The binder covers an exposed strand edge on the archaeal UPF0179 protein GWN17_04280, along with the aromatic patch and loops beside it. Everything said here about binding, structures and outcomes alike, is computed rather than measured.

The target sequence is: MTKKVTLVYNVFAKKGRKFIPISKSKACDECSMKNACIDNIKMGRLYKITDIRSKTHKCPITGEKVRVVEVTEPSLKLVTEINNEFVGSVKSFNPPNCDFDECSYKELCTNPPGIRKGNLLEITDISKKIDCKKRKRMFLIQAKRKS

The starting binder, a 63-residue miniprotein, is: MIQIQLANGEIEYEREMTEEEARKIVEELAERYKKEGKKLAVGLFSGSKDDPDSIVRLFEFDN

Computed backbone of the complex, before any changes:
Amino acid sequence: MTKKVTLVYNVFAKKGRKFIPISKSKACDECSMKNACIDNIKMGRLYKITDIRSKTHKCPITGEKVRVVEVTEPSLKLVTEINNEFVGSVKSFNPPNCDFDECSYKELCTNPPGIRKGNLLEITDISKKIDCKKRKRMFLIQAKRKS
Amino acid sequence: MIQIQLANGEIEYEREMTEEEARKIVEELAERYKKEGKKLAVGLFSGSKDDPDSIVRLFEFDN
Repeated sequence: MTKKVTLVYNVFAKKGRKFIPISKSKACDECSMKNACIDNIKMGRLYKITDIRSKTHKCPITGEKVRVVEVTEPSLKLVTEINNEFVGSVKSFNPPNCDFDECSYKELCTNPPGIRKGNLLEITDISKKIDCKKRKRMFLIQAKRKS
Repeated sequence: MIQIQLANGEIEYEREMTEEEARKIVEELAERYKKEGKKLAVGLFSGSKDDPDSIVRLFEFDN
């Protein structure tokens, strides 16, 4: 559990809030606050705001107020195939190519938040077996990202 | 239920829509702001902005 400090637009800065930074302006690469902002997070990763500090700044790119916050990478939730794995196993994420759109777990299975193909995940909890229409041995799990 | 909120606090949409529909709206906002010479930062919520389990996807666009 590694806490990092970053800047988040004040309207989104709420303790407990989870977010994924998807894109940034190219102008951020030349920003004087880069080291306290974008350098501390990675695009596409899931973060949770654990603490909100009193200090604010004005983003020079958008002109909007940004807030100093503390974030961690929270536990990742997904549905994946479990055969011989156990809590503590490290597994590479490889999403299935599934065409059953009515599956209530389709997002968690094929496009879980904050997780990309090839990420190494350490299983921290195996919760329940999912009724998979494709008859794969799928479980709802929690994991932490190793790489 | 998906909400789209701008960094200035304005809420553009609060209704049922697919993630694909929501992303299209975000792209349209980005194009409009680009033509107006304005910079845009947007939050796309997977649920209500007040729901603690909601995940916000953050977009910042060039102009």

The binder's fourth strand pairs with the target's backbone at K18, I20, I22 and S23, while its side chains reach target residues such as Y9, F12 and F19. Each candidate mutates the baseline, the best binder so far.

What does E60->F do, given that the binder's E60 hydrogen-bonds to target Y9 and S23 and lies against K24 and S25? Predicted affinity is about the same, so the baseline stays. The ring reaches target I61 and T62 but gives up the Y9 bond and the backbone pairing with S23, perhaps an even trade.

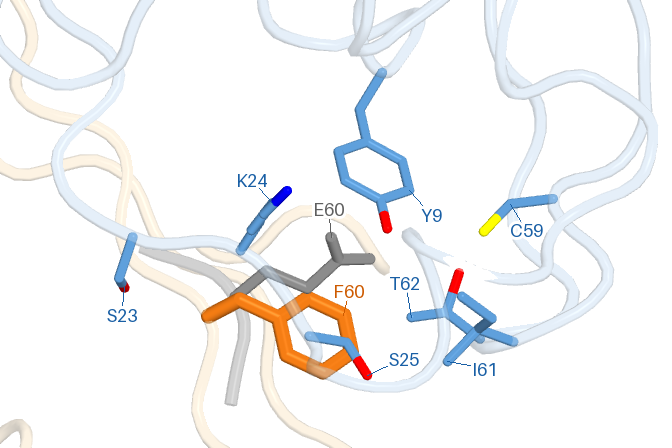
E60->F near target Y9, S23, I61 and T62, with the old side chain gray, the new one orange and target residues blue. The close-ups each come from a single predicted structure, whose polar contacts are dashed; the text goes by what most predictions agree on, which may be fewer bonds.

How does V56->M fare, where valine rests on target R17 and F19? There is no clear predicted change, and it is not kept. Methionine touches F12 in place of R17, while the backbone bonds to K18 and I20 persist.

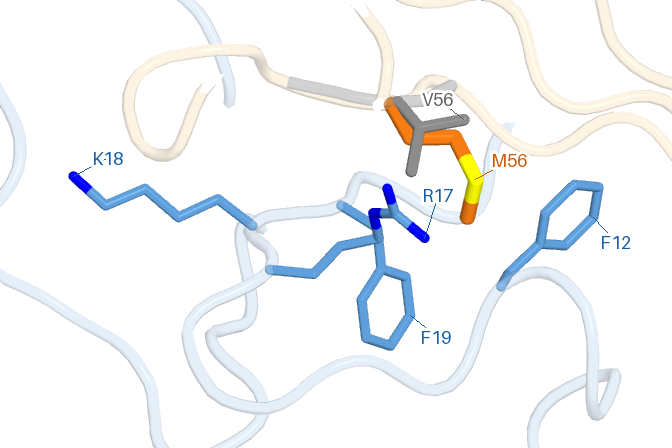
V56->M with target F12, R17, K18 and F19.

What about K39->P, in a binder loop that leans on target I61 and T62? Predicted affinity increases, and this becomes the baseline. Proline touches the same residues, so contacts do not explain the gain; its ring may stiffen the loop.

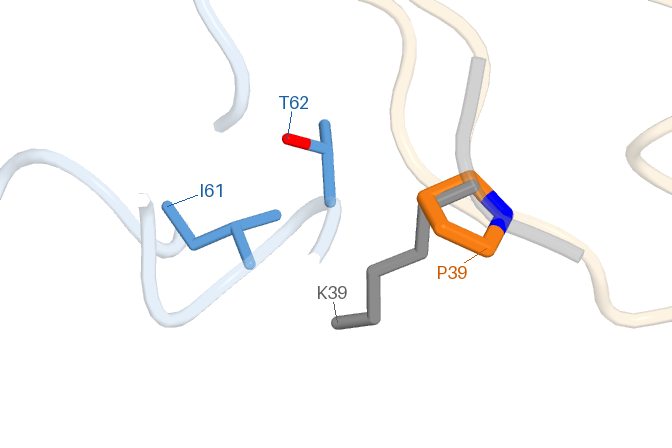
K39->P with target I61 and T62.

What follows from L58->F and F59->Y, where leucine meets target F12 and F19 and phenylalanine meets I22? Predicted affinity holds steady, and neither is adopted. F58 additionally reaches target V8, and Y59 stays on I22, so both sites seem to have spare room.

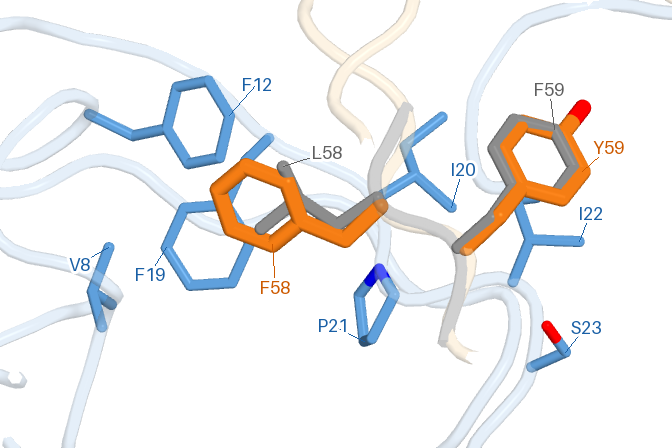
L58->F and F59->Y with target V8, F12, F19 and I22.

How does K49->P compare, when this loop lysine only grazes target K14 and R17? It is computed to be neutral and is set aside. P49 makes a backbone hydrogen bond to R17, apparently of little consequence.

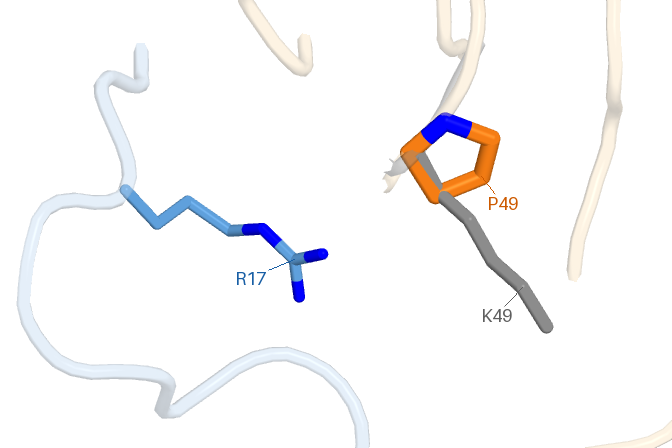
K49->P with target R17.

What happens with I55->Y and E60->N? The isoleucine nestles among target K18, F19, I20, L46 and P113, and the glutamate bonds to Y9 and S23. Predicted affinity is similar, leaving the baseline in place. N60 preserves those bonds. Y55 leaves F19 and L46 but hydrogen-bonds to target E107, which loses its salt bridge to the binder's R57; these shifts may cancel.

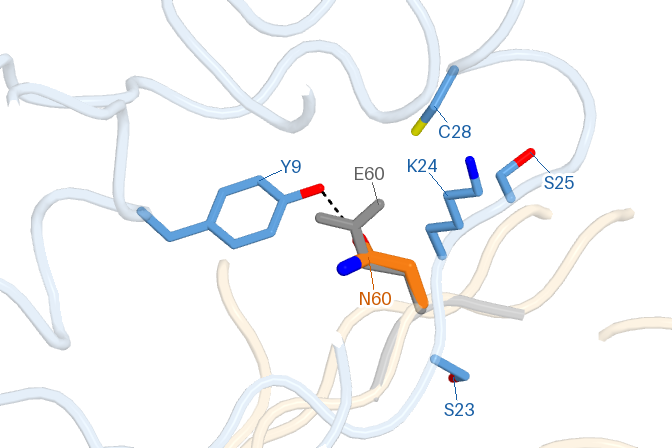
E60->N with target Y9, S23, K24 and S25.

With P39 present, what does E60->F do in place of the glutamate bonded to target Y9 and S23? Again there is neither a predicted gain nor a loss, and it is not retained. The ring once more exchanges the Y9 bond for contact with I61 and T62.

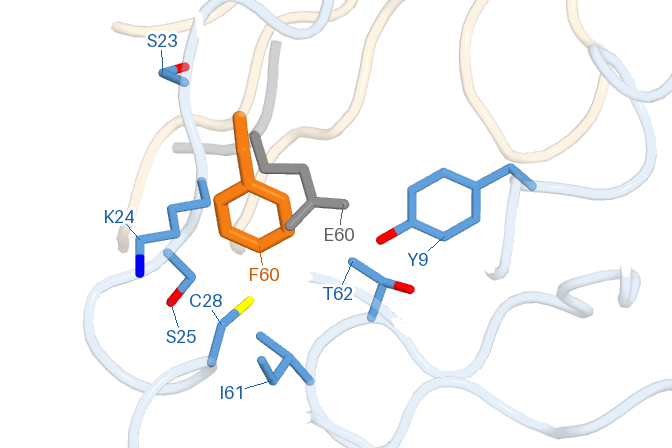
E60->F with target Y9, S23, I61 and T62.

And if Y13->A accompanies E60->F, replacing both that glutamate and a second-strand tyrosine with no stable target contact? Predicted affinity is higher, and both mutations enter the baseline. F60 sits as before, and A13 makes no lasting contact. Since E60->F alone was neutral, Y13->A appears to matter, by itself or in combination, though the contacts do not show why.

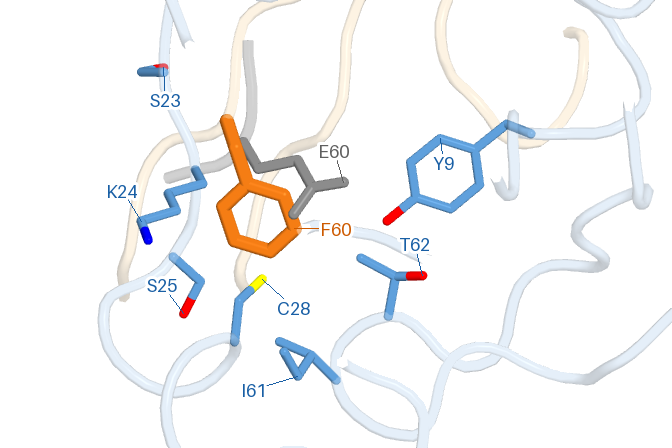
E60->F with target S23, K24, S25, I61 and T62.

What comes of I55->E and V56->E, where isoleucine contacts target K18, I20, L46 and P113, and valine contacts R17 and F19? The pair brings a large predicted loss and is discarded. E56 forms a salt bridge with R17 but leaves F19, and E55 leaves K18 and I20. Placing charges against greasy surface is probably costly, although the blame cannot be divided.

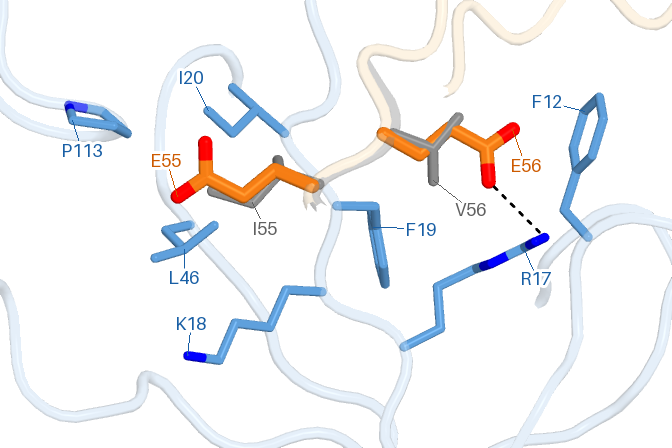
I55->E and V56->E with target R17, K18, F19, I20, L46 and P113.

How do I55->L and F59->Y fare, changing that same isoleucine and the ring on target I22? Predicted affinity decreases, so the baseline stands. Y59 keeps its contact, while L55 gains target F19 and loses L46. The altered fit at 55 is a plausible cause, but this pair cannot establish it.

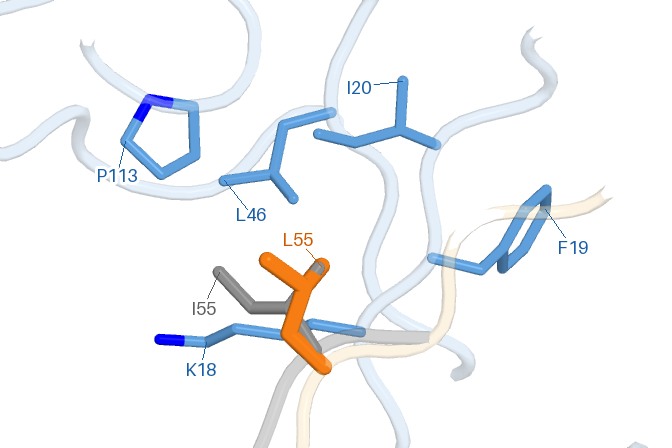
I55->L with target K18, F19, I20, L46 and P113.

What if F59->Y, on target I22, comes with E28->R, at a helix position lacking steady target contact? Predicted affinity hardly moves, and both are dropped. R28 finds no lasting partner and Y59 remains on I22, suggesting that the added hydroxyl matters little.

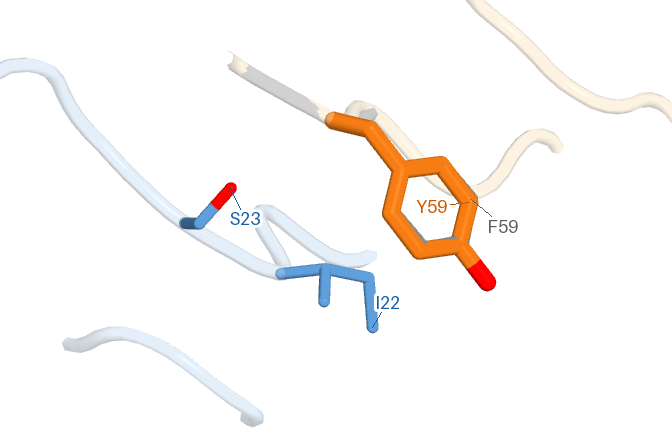
F59->Y with target I22 and S23.

What about F59->Y, again on I22, with D62->S, where aspartate bonds to target S25 and the backbone of K26? The pair is computed to be neutral and is not kept. Y59 still meets I22, and serine retains only the S25 bond, so the K26 bond looks dispensable.

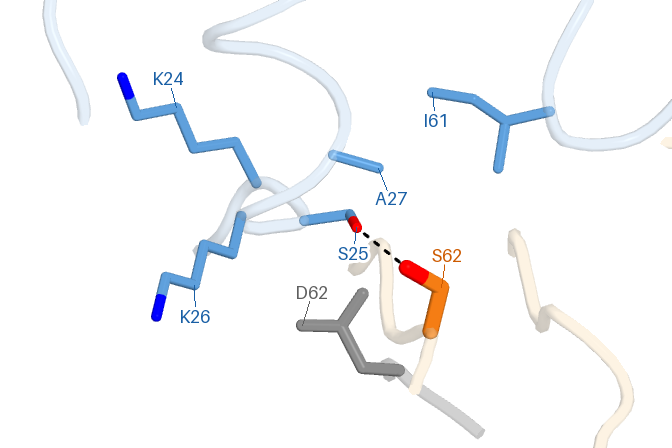
D62->S with target K24, S25 and K26.

How does the binder respond to N8->Q and F45->L, when asparagine brushes target V11 and E64 and phenylalanine lies on F12 and R17? Predicted affinity is comparable, and the baseline is unchanged. Q8 settles against E64, while L45 only skims R17. Either the ring contributes little or other contacts compensate.

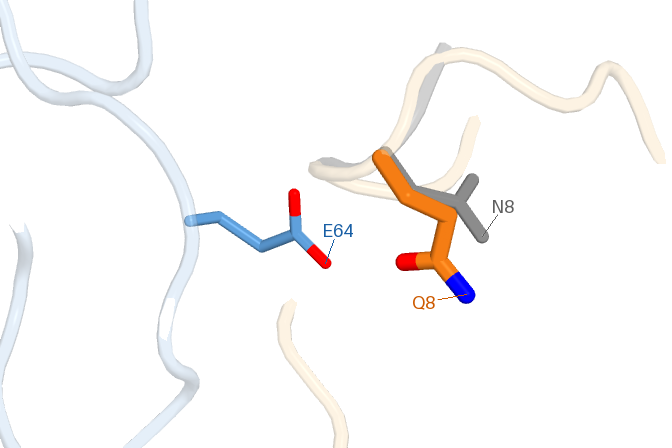
N8->Q with target E64.

What results from I55->E with L58->F, replacing the isoleucine on target K18, I20, L46 and P113 and the leucine on F12 and F19? Predicted affinity is far lower, and the candidate is rejected. F58 adds V8, but E55 loses I20 and L46, and the binder's R57 loses its salt bridge to target E107. Suspicion falls on I55->E, which this candidate shares with the earlier steep predicted loss.

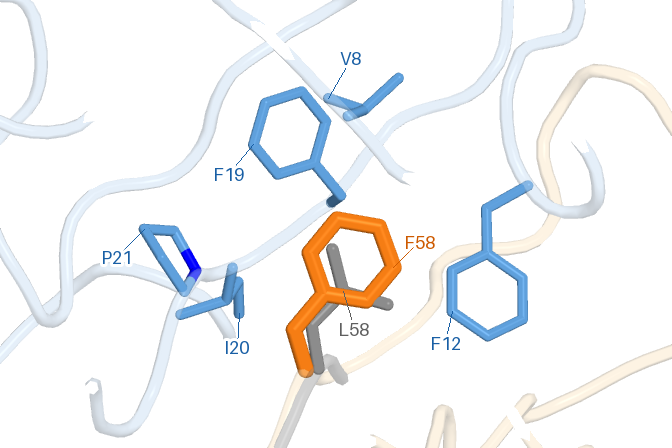
L58->F with target V8, F12 and F19.

What do N8->I and R57->H do, where asparagine brushes target V11 and E64, and arginine lies across I20 and I22 and pairs with E107? They are computed to be strongly unfavorable and are left behind. I8 scarcely meets E64, and the shorter, mostly neutral histidine keeps I20 and I22 but not the salt bridge. That may be the cause, but neither mutation is isolated, and the bridge also vanished with I55->Y and E60->N at no predicted cost.

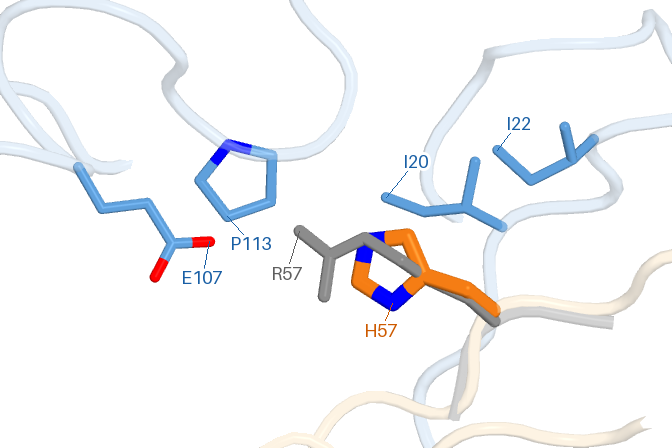
R57->H with target I20, I22 and E107.

What does I55->L do alone, at the site lined by target K18, I20, L46 and P113? It gives a predicted loss and is not adopted. Leucine again swaps L46 for F19, and the binder's R57 slips off I20. This mutation is enough to account for the earlier loss with F59->Y, and suggests that shape matters here as well as greasiness.

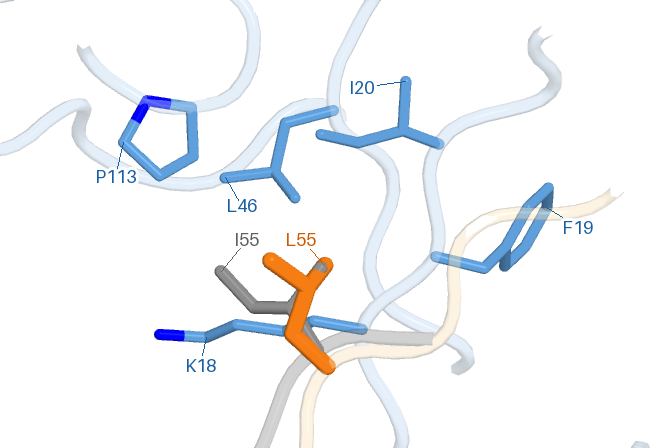
I55->L with target K18, F19, I20, L46 and P113.

And L58->F alone, where leucine rests on target F12 and F19? Predicted affinity stays level, as does the baseline. The ring keeps those contacts and adds V8. Its tolerance here points more firmly to I55->E as the problem when the two were combined.

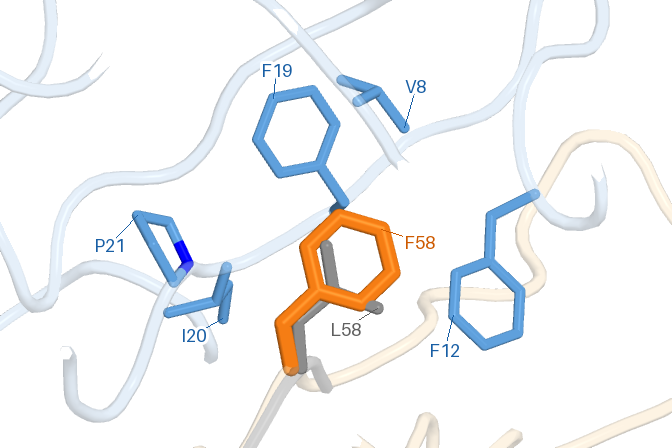
L58->F with target V8, F12 and F19.

What does F60->N do, replacing the ring against target K24, S25, I61 and T62? No clear predicted difference emerges, so F60 remains. Asparagine gives up I61 and T62 but restores the Y9 bond and backbone pairing with S23. Polar bonding and aromatic packing seem interchangeable here.

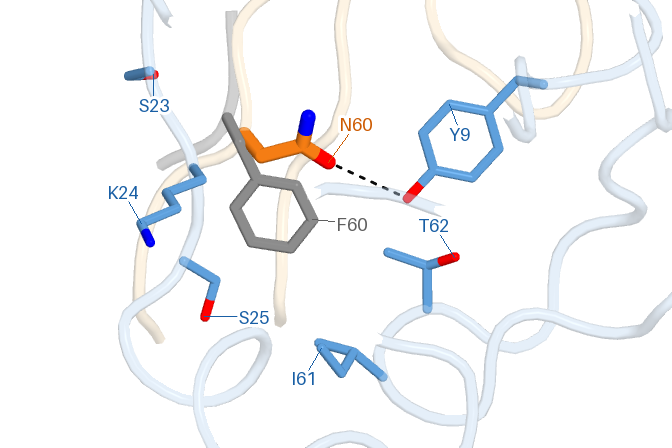
F60->N with target Y9, S23, K24, I61 and T62.

The best design carries Y13->A, K39->P and E60->F. Its predicted affinity is much higher than that of the starting binder, and its interface is modelled with confidence.

Its sequence is: MIQIQLANGEIEAEREMTEEEARKIVEELAERYKKEGKPLAVGLFSGSKDDPDSIVRLFFFDN

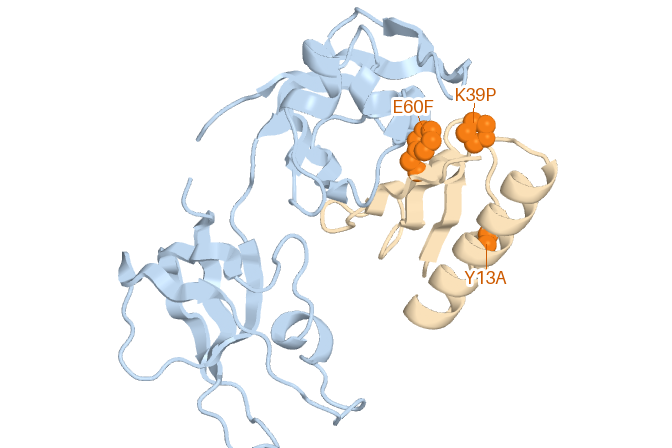
The final complex, with the target pale blue, the binder pale orange and side chains that differ from the start shown as orange spheres.

For this target, the predictions favor a binder strand whose positions 56 and 58 pair with the backbone at target K18, I20 and I22 and present nonpolar side chains toward F12 and F19. Valine or methionine serves at 56, and leucine or phenylalanine at 58. Binder position 55 appears the most demanding: isoleucine suits target I20, L46 and P113, and tyrosine is tolerated in the one pairing tried, while leucine and especially glutamate are best avoided. Arginine at 57, reaching target E107, is the safer choice over histidine, though the evidence is not isolated.

Either phenylalanine or tyrosine at binder position 59 can cover target I22, and 60 accepts a hydrogen-bonding side chain or a ring. Beyond that strand, the predictions favor proline at 39 beside target I61, and alanine at 13, at least alongside F60. They give no reason to add contacts for their own sake, least of all by putting negative charge on the target's greasy patch.